The starting design is a 123-residue nanobody directed at a CHAT domain-containing protein from a Chloroflexota bacterium. Nothing here was measured: structures and binding effects alike are computational predictions.

Target sequence: MTGRFDDTLIIISGCQSLNTLDLAQAFVERGASAVVGWDDWVDLTHNDKATLYLLFALSVERLTIKEAVEETMAQIGPDPTYKSVLTYYPPERGNETLWTISP

Starting binder sequence: QVQLVESGGGLVQAGGSLRLSCAASGRTISDYVMAWFRQAPGKEREFVAAVVSGGFSLYADSVKGRFTISRDNAKNTVFLQMNSLKPEDTAVYYCAAIPMIFDFSSGSGPFYWGQGTQVTVSS

The predicted pose of the binder on its target:
Amino acid sequence: MTGRFDDTLIIISGCQSLNTLDLAQAFVERGASAVVGWDDWVDLTHNDKATLYLLFALSVERLTIKEAVEETMAQIGPDPTYKSVLTYYPPERGNETLWTISP
Amino acid sequence: QVQLVESGGGLVQAGGSLRLSCAASGRTISDYVMAWFRQAPGKEREFVAAVVSGGFSLYADSVKGRFTISRDNAKNTVFLQMNSLKPEDTAVYYCAAIPMIFDFSSGSGPFYWGQGTQVTVSS
């Protein structure tokens, strides 16, 4: 089994010129278990809101990655400029929560 | 790694105010979401407030309208202004720095935590 991950969730934040999918794949190749990010360009202000709603969903509501992304998108919607949506990668990690990892 | 030290806790009568401070060192807070959590005896640590570098903030419903989180990136410091305090606000308050990369293998979750400051609100 290659790619044994260290149970790392990466949240991509900020307005970037880089392709978000390429960045997500690079993180997973370096051992990340999952990545949450935008499928296209995003405004900084919109990403800031998404980051807080996502952290609240994951940490306070104890939702899965999939549920937290869906709740975040329900609260703030796609980016108003680029129409990008928040998503996660890889798809098979969607049912994981922060609580699957002991302190 | 970032180190966080809280201060400003203490004993206050209901209806009073306190201002907590969180001084960061080792890294600039500009790259982190900064937050406050609290833990009352026998309860799990709960979210209080968070603020991103750009100033957008989010609050737990129980403190909304009474507490204000702020950050001063130049001073590498985060604040929690707590007004209209109630006995149920009694807890140890923890400052947290939340990186954009969460490493859950560390055993403490993805957050960098301070050691906490006690807030006690008497009737």

Numbering is sequential along each chain and follows no antibody scheme. The binder's CDR2 lies against a target helix, with V52, F56 and L58 covering target D48, K49, L52 and Y53. Binder V33, F47, I98 and F111 rest farther along that helix. In CDR3, M100, F102 and F104 form backbone hydrogen bonds with target I11, L9 and D7, respectively. Each trial makes one or more swaps in the best binder so far, called the reference.

## Trial 1: M100L

The predicted outcome of M100L for engagement of the target is essentially no change. Leucine keeps the CDR3 backbone hydrogen bond to target I11 but loses methionine's contact with target T51, which therefore seems to contribute little. The starting design remains the reference.

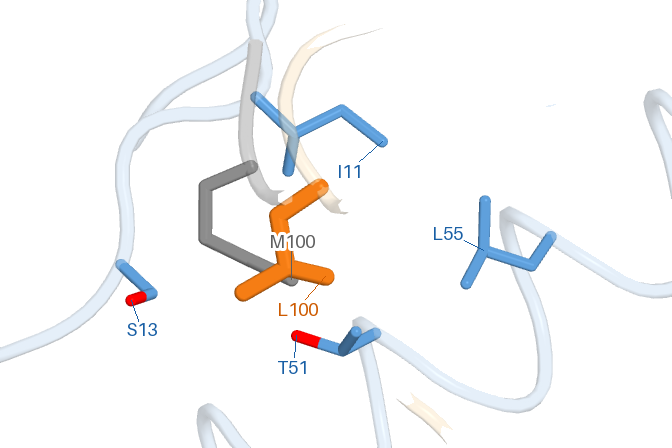
M100L beside target I11, T51 and L55, with the old side chain gray, the new one orange and target residues blue. These views use one predicted model apiece and draw its polar contacts as dashes; the discussion ignores those that don't recur across predictions.

## Trial 2: F102Y

The F102Y variant shows roughly unchanged binding in the prediction. The binder does, however, sit differently. Phenylalanine lies against target L9, I11 and L55, whereas tyrosine, with its added hydroxyl, meets target I11 and F27 and lacks the backbone bond to L9. The swap is not kept.

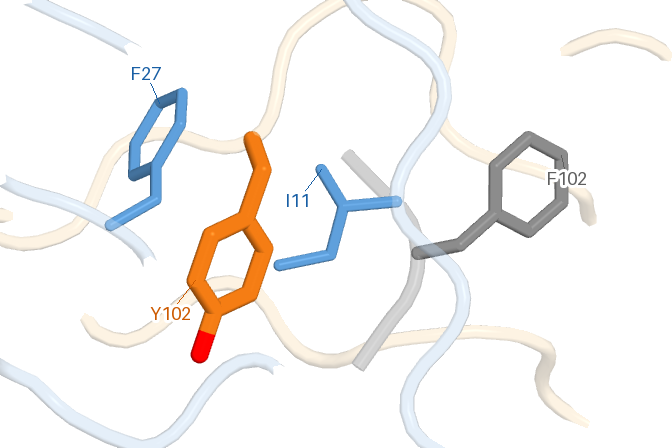
F102Y near target I11 and F27, with the old binder laid onto the new pose.

## Trial 3: I98Q and F102Y

Together, I98Q and F102Y are expected to raise affinity greatly. Glutamine preserves isoleucine's contact with target L55 and adds a hydrogen bond to target S59. Tyrosine here retains the backbone bond to target L9 and rests against target L9 and L98. Since F102Y alone is neutral, the gain points to glutamine, at least alongside tyrosine. Both CDR3 swaps enter the reference.

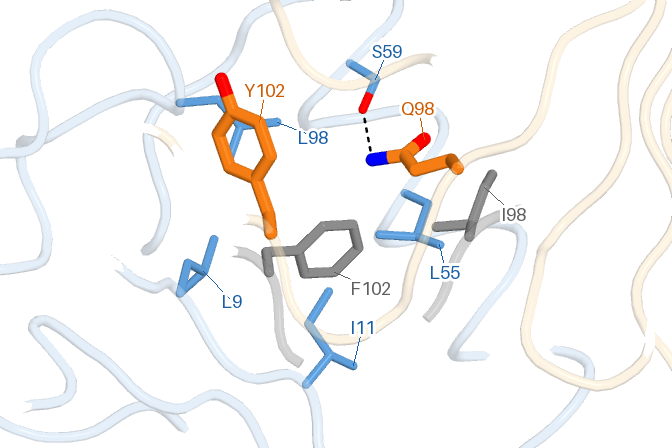
I98Q and F102Y with target L9, I11, L55, S59 and L98.

## Trial 4: F104K

F104K is likely an improvement. This CDR3 position keeps its backbone bond to target D7 and gives up ring contacts, including target T8 and S33. Lysine instead lies against target W99 and hydrogen bonds to the backbone of target W99 and I101. Its amine plausibly satisfies carbonyls that a phenyl ring cannot. The swap is carried forward.

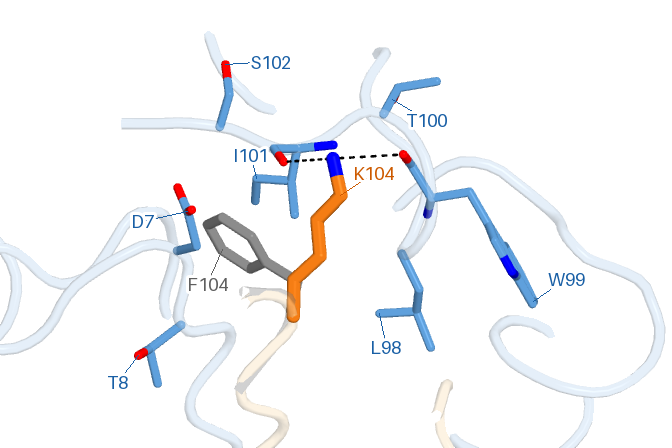
F104K among target D7, T8, W99 and I101.

## Trial 5: G54R and F56D

Next to the reference, the variant with G54R and F56D is predicted to bind worse. In CDR2, arginine reaches target L44 and forms a salt bridge with target D48. Aspartate, however, forfeits the aromatic packing against target K49, L52 and Y53. This trial alone cannot apportion the loss, and neither swap is kept.

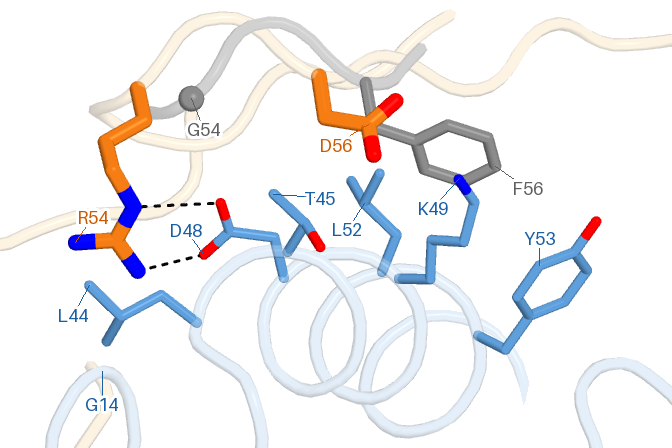
G54R and F56D with target L44, D48, K49, L52 and Y53.

## Trial 6: Y102W

Following Y102W, the binder is predicted to hold the target more weakly. Tryptophan maintains the backbone bond to target L9 and the contact with target L98, but no longer nestles against L9. The larger ring may fit this spot poorly. The reference keeps tyrosine.

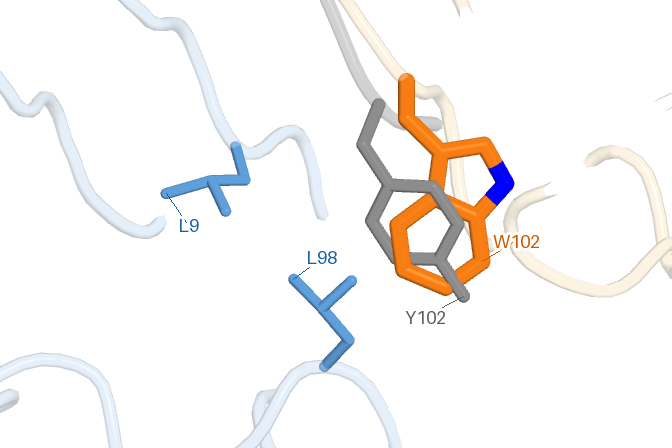
Y102W beside target L9 and L98.

## Trial 7: S105K

The computed outcome of S105K is a loss. Serine in CDR3 only grazes target D6 and D7, while lysine forms a salt bridge with D6. Meanwhile, binder M100 loses contact with target L55, and binder K104 with target W99. The new charge pair may not repay the disturbed packing, and the swap is dropped.

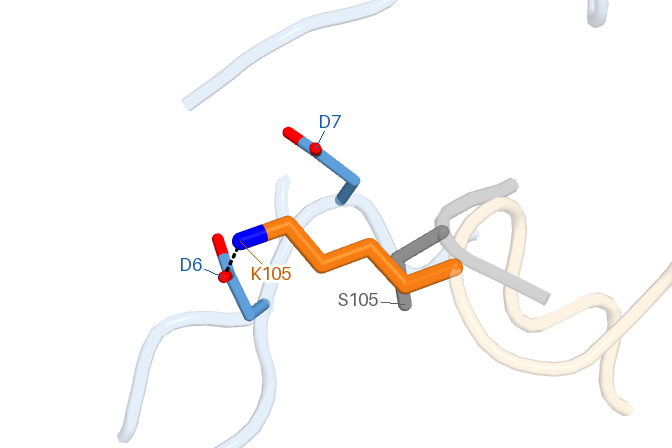
S105K next to target D6 and D7.

## Trial 8: I101V

The I101V variant shows about the same predicted binding. Shorter by one carbon, valine gives up isoleucine's packing against target I10 and only skims target T8, L9 and I10. That CDR3 contact appears dispensable. The reference is unchanged.

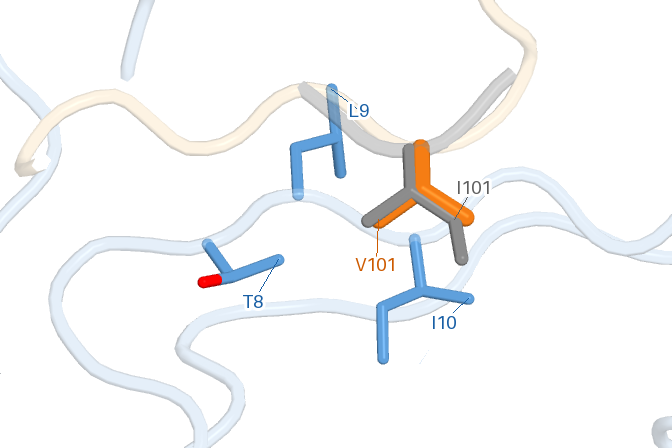
I101V alongside target T8, L9 and I10.

## Trial 9: G54R

G54R alone is expected to lower affinity. Where glycine scarcely reaches target D48, arginine again forms a salt bridge and touches target L44. These added contacts do not explain the loss; one possibility is that CDR2 benefits from glycine's backbone freedom. Glycine stays.

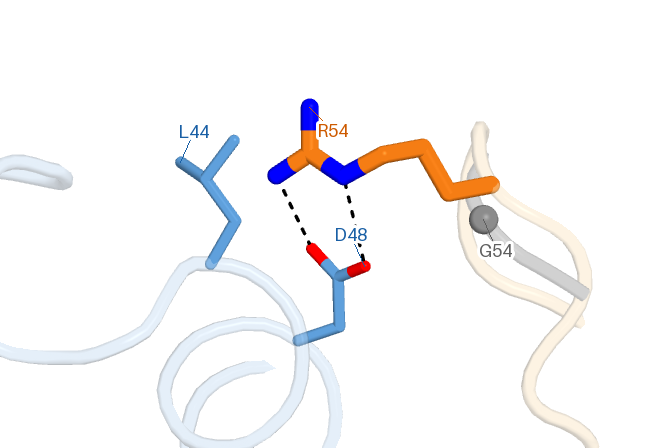
G54R with target L44 and D48.

## Trial 10: S105I

S105I is likely a large setback. Isoleucine presses against target D7, while binder K104 loses its packing there. Contacts from binder L58 to target F56 and from binder M100 to target L55 also disappear. A branched hydrophobic group seems ill suited to this acidic patch and, like lysine, may be too large. Serine is retained.

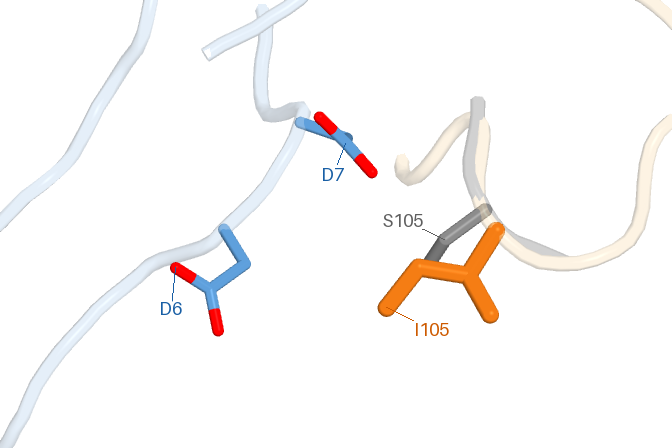
S105I beside target D6 and D7.

## Trial 11: A50V and D103N

Compared with the reference, the variant with A50V and D103N is modelled to bind far worse. Valine in CDR2 meets target L52 more fully than alanine, while asparagine in CDR3, like aspartate, hardly engages target D6, D7 or T8. Packing is lost between binder Y102 and target L9, and between binder M100 and target L55. Neither swap can be singled out, and both are discarded.

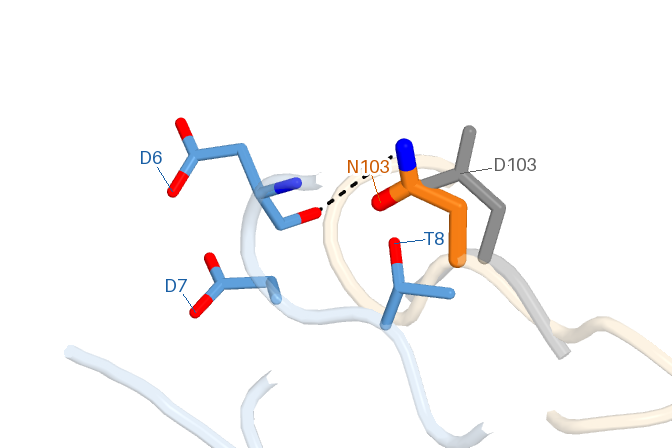
D103N near target D6, D7 and T8.

## Trial 12: Q98I

Following Q98I, predicted binding is much weaker. The restored isoleucine still touches target L55 but cannot hydrogen bond to target S59, and binder M100 and K104 also lose packing. This reversal supports the inference from trial 3 that glutamine's amide matters. Glutamine remains in the reference.

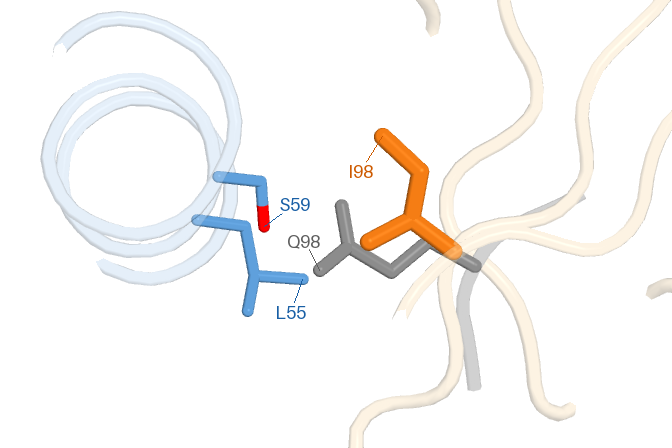
Q98I with target L55 and S59.

## Trial 13: F56L

The predicted outcome of F56L is a large loss. Leucine keeps the CDR2 contacts with target K49 and L52 but misses target Y53, and binder M100 and Y102 lose packing as well. The reach and flat face of the ring may help seat the binder on the helix. Phenylalanine stays.

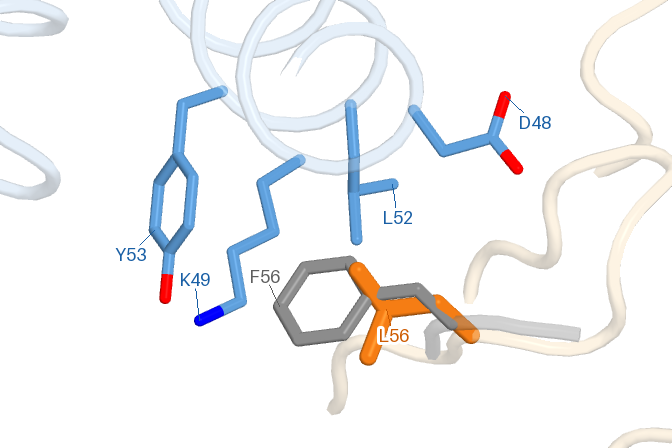
F56L against target D48, K49, L52 and Y53.

## Trial 14: V52S

The V52S variant shows better computed binding. Valine merely rests against target D48, whereas serine hydrogen bonds to it and still touches target L52. The backbones of binder S53 and G54 also bond to D48, although binder F56 leaves target L52 and Y53. A small polar residue apparently lets CDR2 close around the carboxylate. This variant becomes the reference.

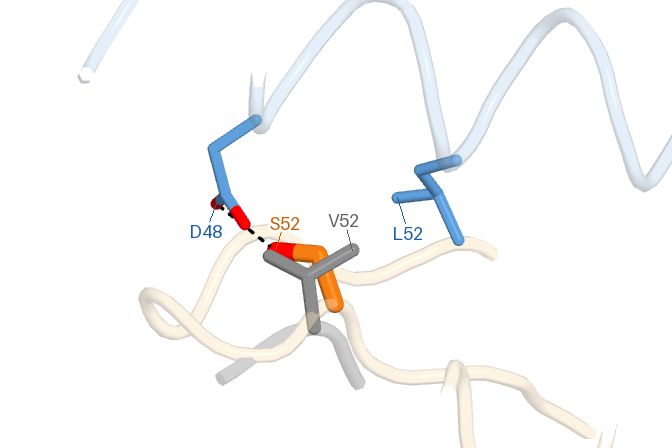
V52S beside target D48 and L52.

## Trial 15: S52Y

S52Y in the binder is expected to lower affinity. Tyrosine spreads across target D48, T51 and L52, but the hydrogen bonds to D48 from serine and from the binder G54 backbone are lost. Binder S53 gains a bond and binder F56 recovers earlier packing, apparently too little to compensate. The reference keeps serine.

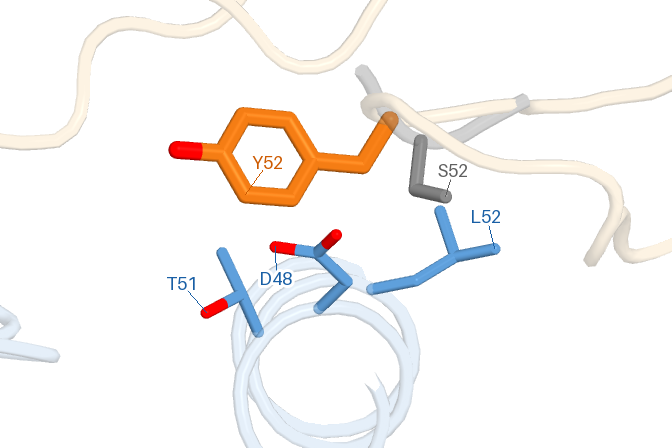
S52Y with target D48, T51 and L52.

## Trial 16: S108R

S108R is likely a wash. Neither serine nor arginine at this CDR3 position makes lasting contact with the target. Binder Y102 gains a hydrogen bond to the backbone of target L98, without evident benefit. The swap is not adopted.

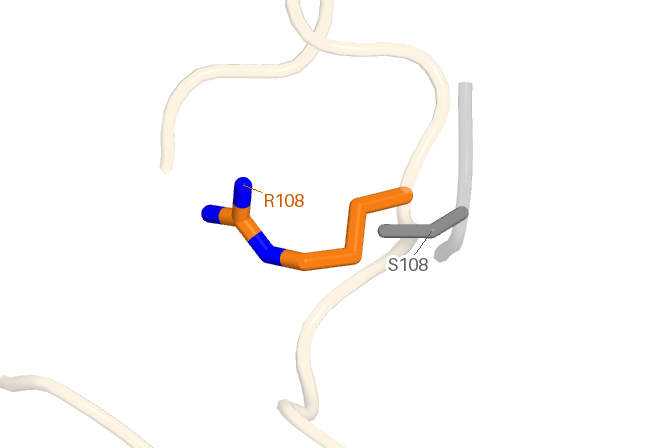
S108R, with no target residue close enough to be drawn.

## Trial 17: L58Y

Next to the reference, the L58Y variant is predicted to bind worse. Leucine in CDR2 fits against target L52, Y53 and F56, and tyrosine loses Y53. Binder V33 also parts from target L52, and binder S53 loses its backbone bond to target D48, suggesting that the larger side chain displaces its neighbours. Leucine is retained.

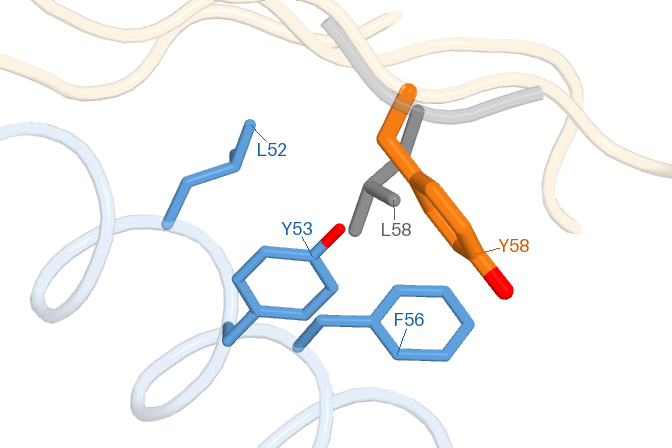
L58Y among target L52, Y53 and F56.

## Trial 18: S30I

Following S30I, the binder is expected to bind about as strongly as before. This CDR1 position has no persistent target contact with either side chain, so the added hydrophobic surface presumably finds no partner. The reference stands.

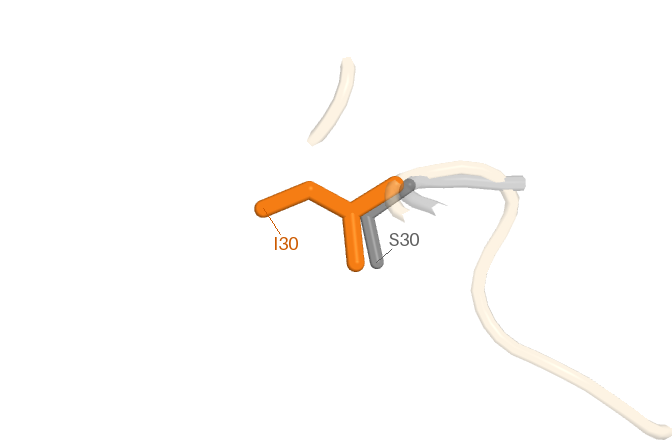
S30I, with no target residue near enough to show.

## Trial 19: A50Y and Y102V

The computed outcome of A50Y with Y102V is a loss. Tyrosine at binder position 50 reaches target L52, L55 and F56, while binder V33 loses target L52. Valine at 102 keeps the contact with target L98 and restores a backbone bond to target L9 that the reference now lacks. Crowding at the helix or removal of the CDR3 ring could be responsible. Neither swap is kept.

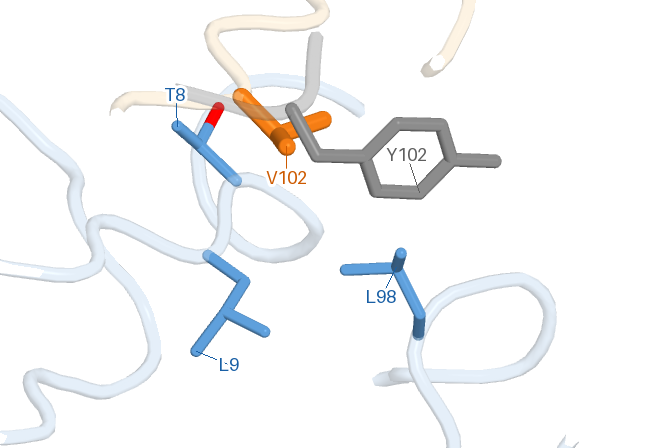
Y102V near target T8, L9 and L98.

## The resulting design

The best design carries V52S, I98Q, F102Y and F104K. It is predicted to bind far better than the start, with a confidently modelled interface.

Final binder sequence: QVQLVESGGGLVQAGGSLRLSCAASGRTISDYVMAWFRQAPGKEREFVAAVSSGGFSLYADSVKGRFTISRDNAKNTVFLQMNSLKPEDTAVYYCAAQPMIYDKSSGSGPFYWGQGTQVTVSS

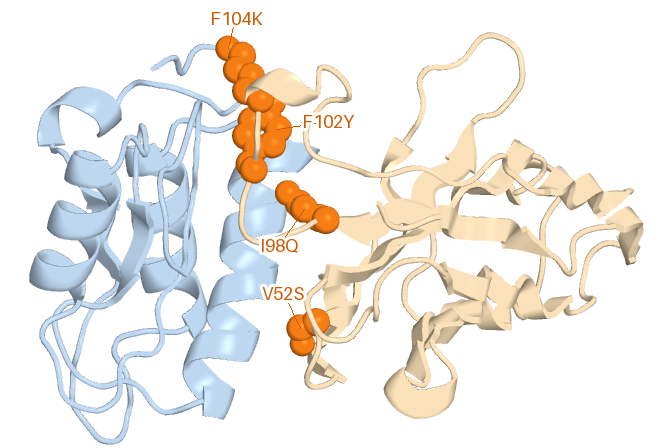
The final complex, with the target pale blue, the binder pale orange and side chains that differ from the start as orange spheres.

The predictions favor well-placed hydrogen bonds around a hydrophobic contact on the target helix. Binder position 98 prefers glutamine, which touches target L55 and bonds to target S59. Position 52 prefers a small serine, which joins the binder S53 and G54 backbones in bonding to target D48. At 104, lysine suits the backbone of target W99 and I101.

For packing, the predictions favor phenylalanine at binder position 56 and leucine at 58, while the untested V33, F37 and F47 cover more of the helix. Tyrosine at 102 sits against target L98 and fares better than tryptophan, though no advantage over phenylalanine is established. The conservative swaps at binder positions 100 and 101, and those away from the interface at 30 and 108, matter little.

The predictions argue against bulk at binder positions 52, 54 and 105, and possibly at 50, which is enlarged only in paired swaps. Extra contacts alone are a poor guide: new salt bridges to target D6 and D48 each accompany weaker predicted binding.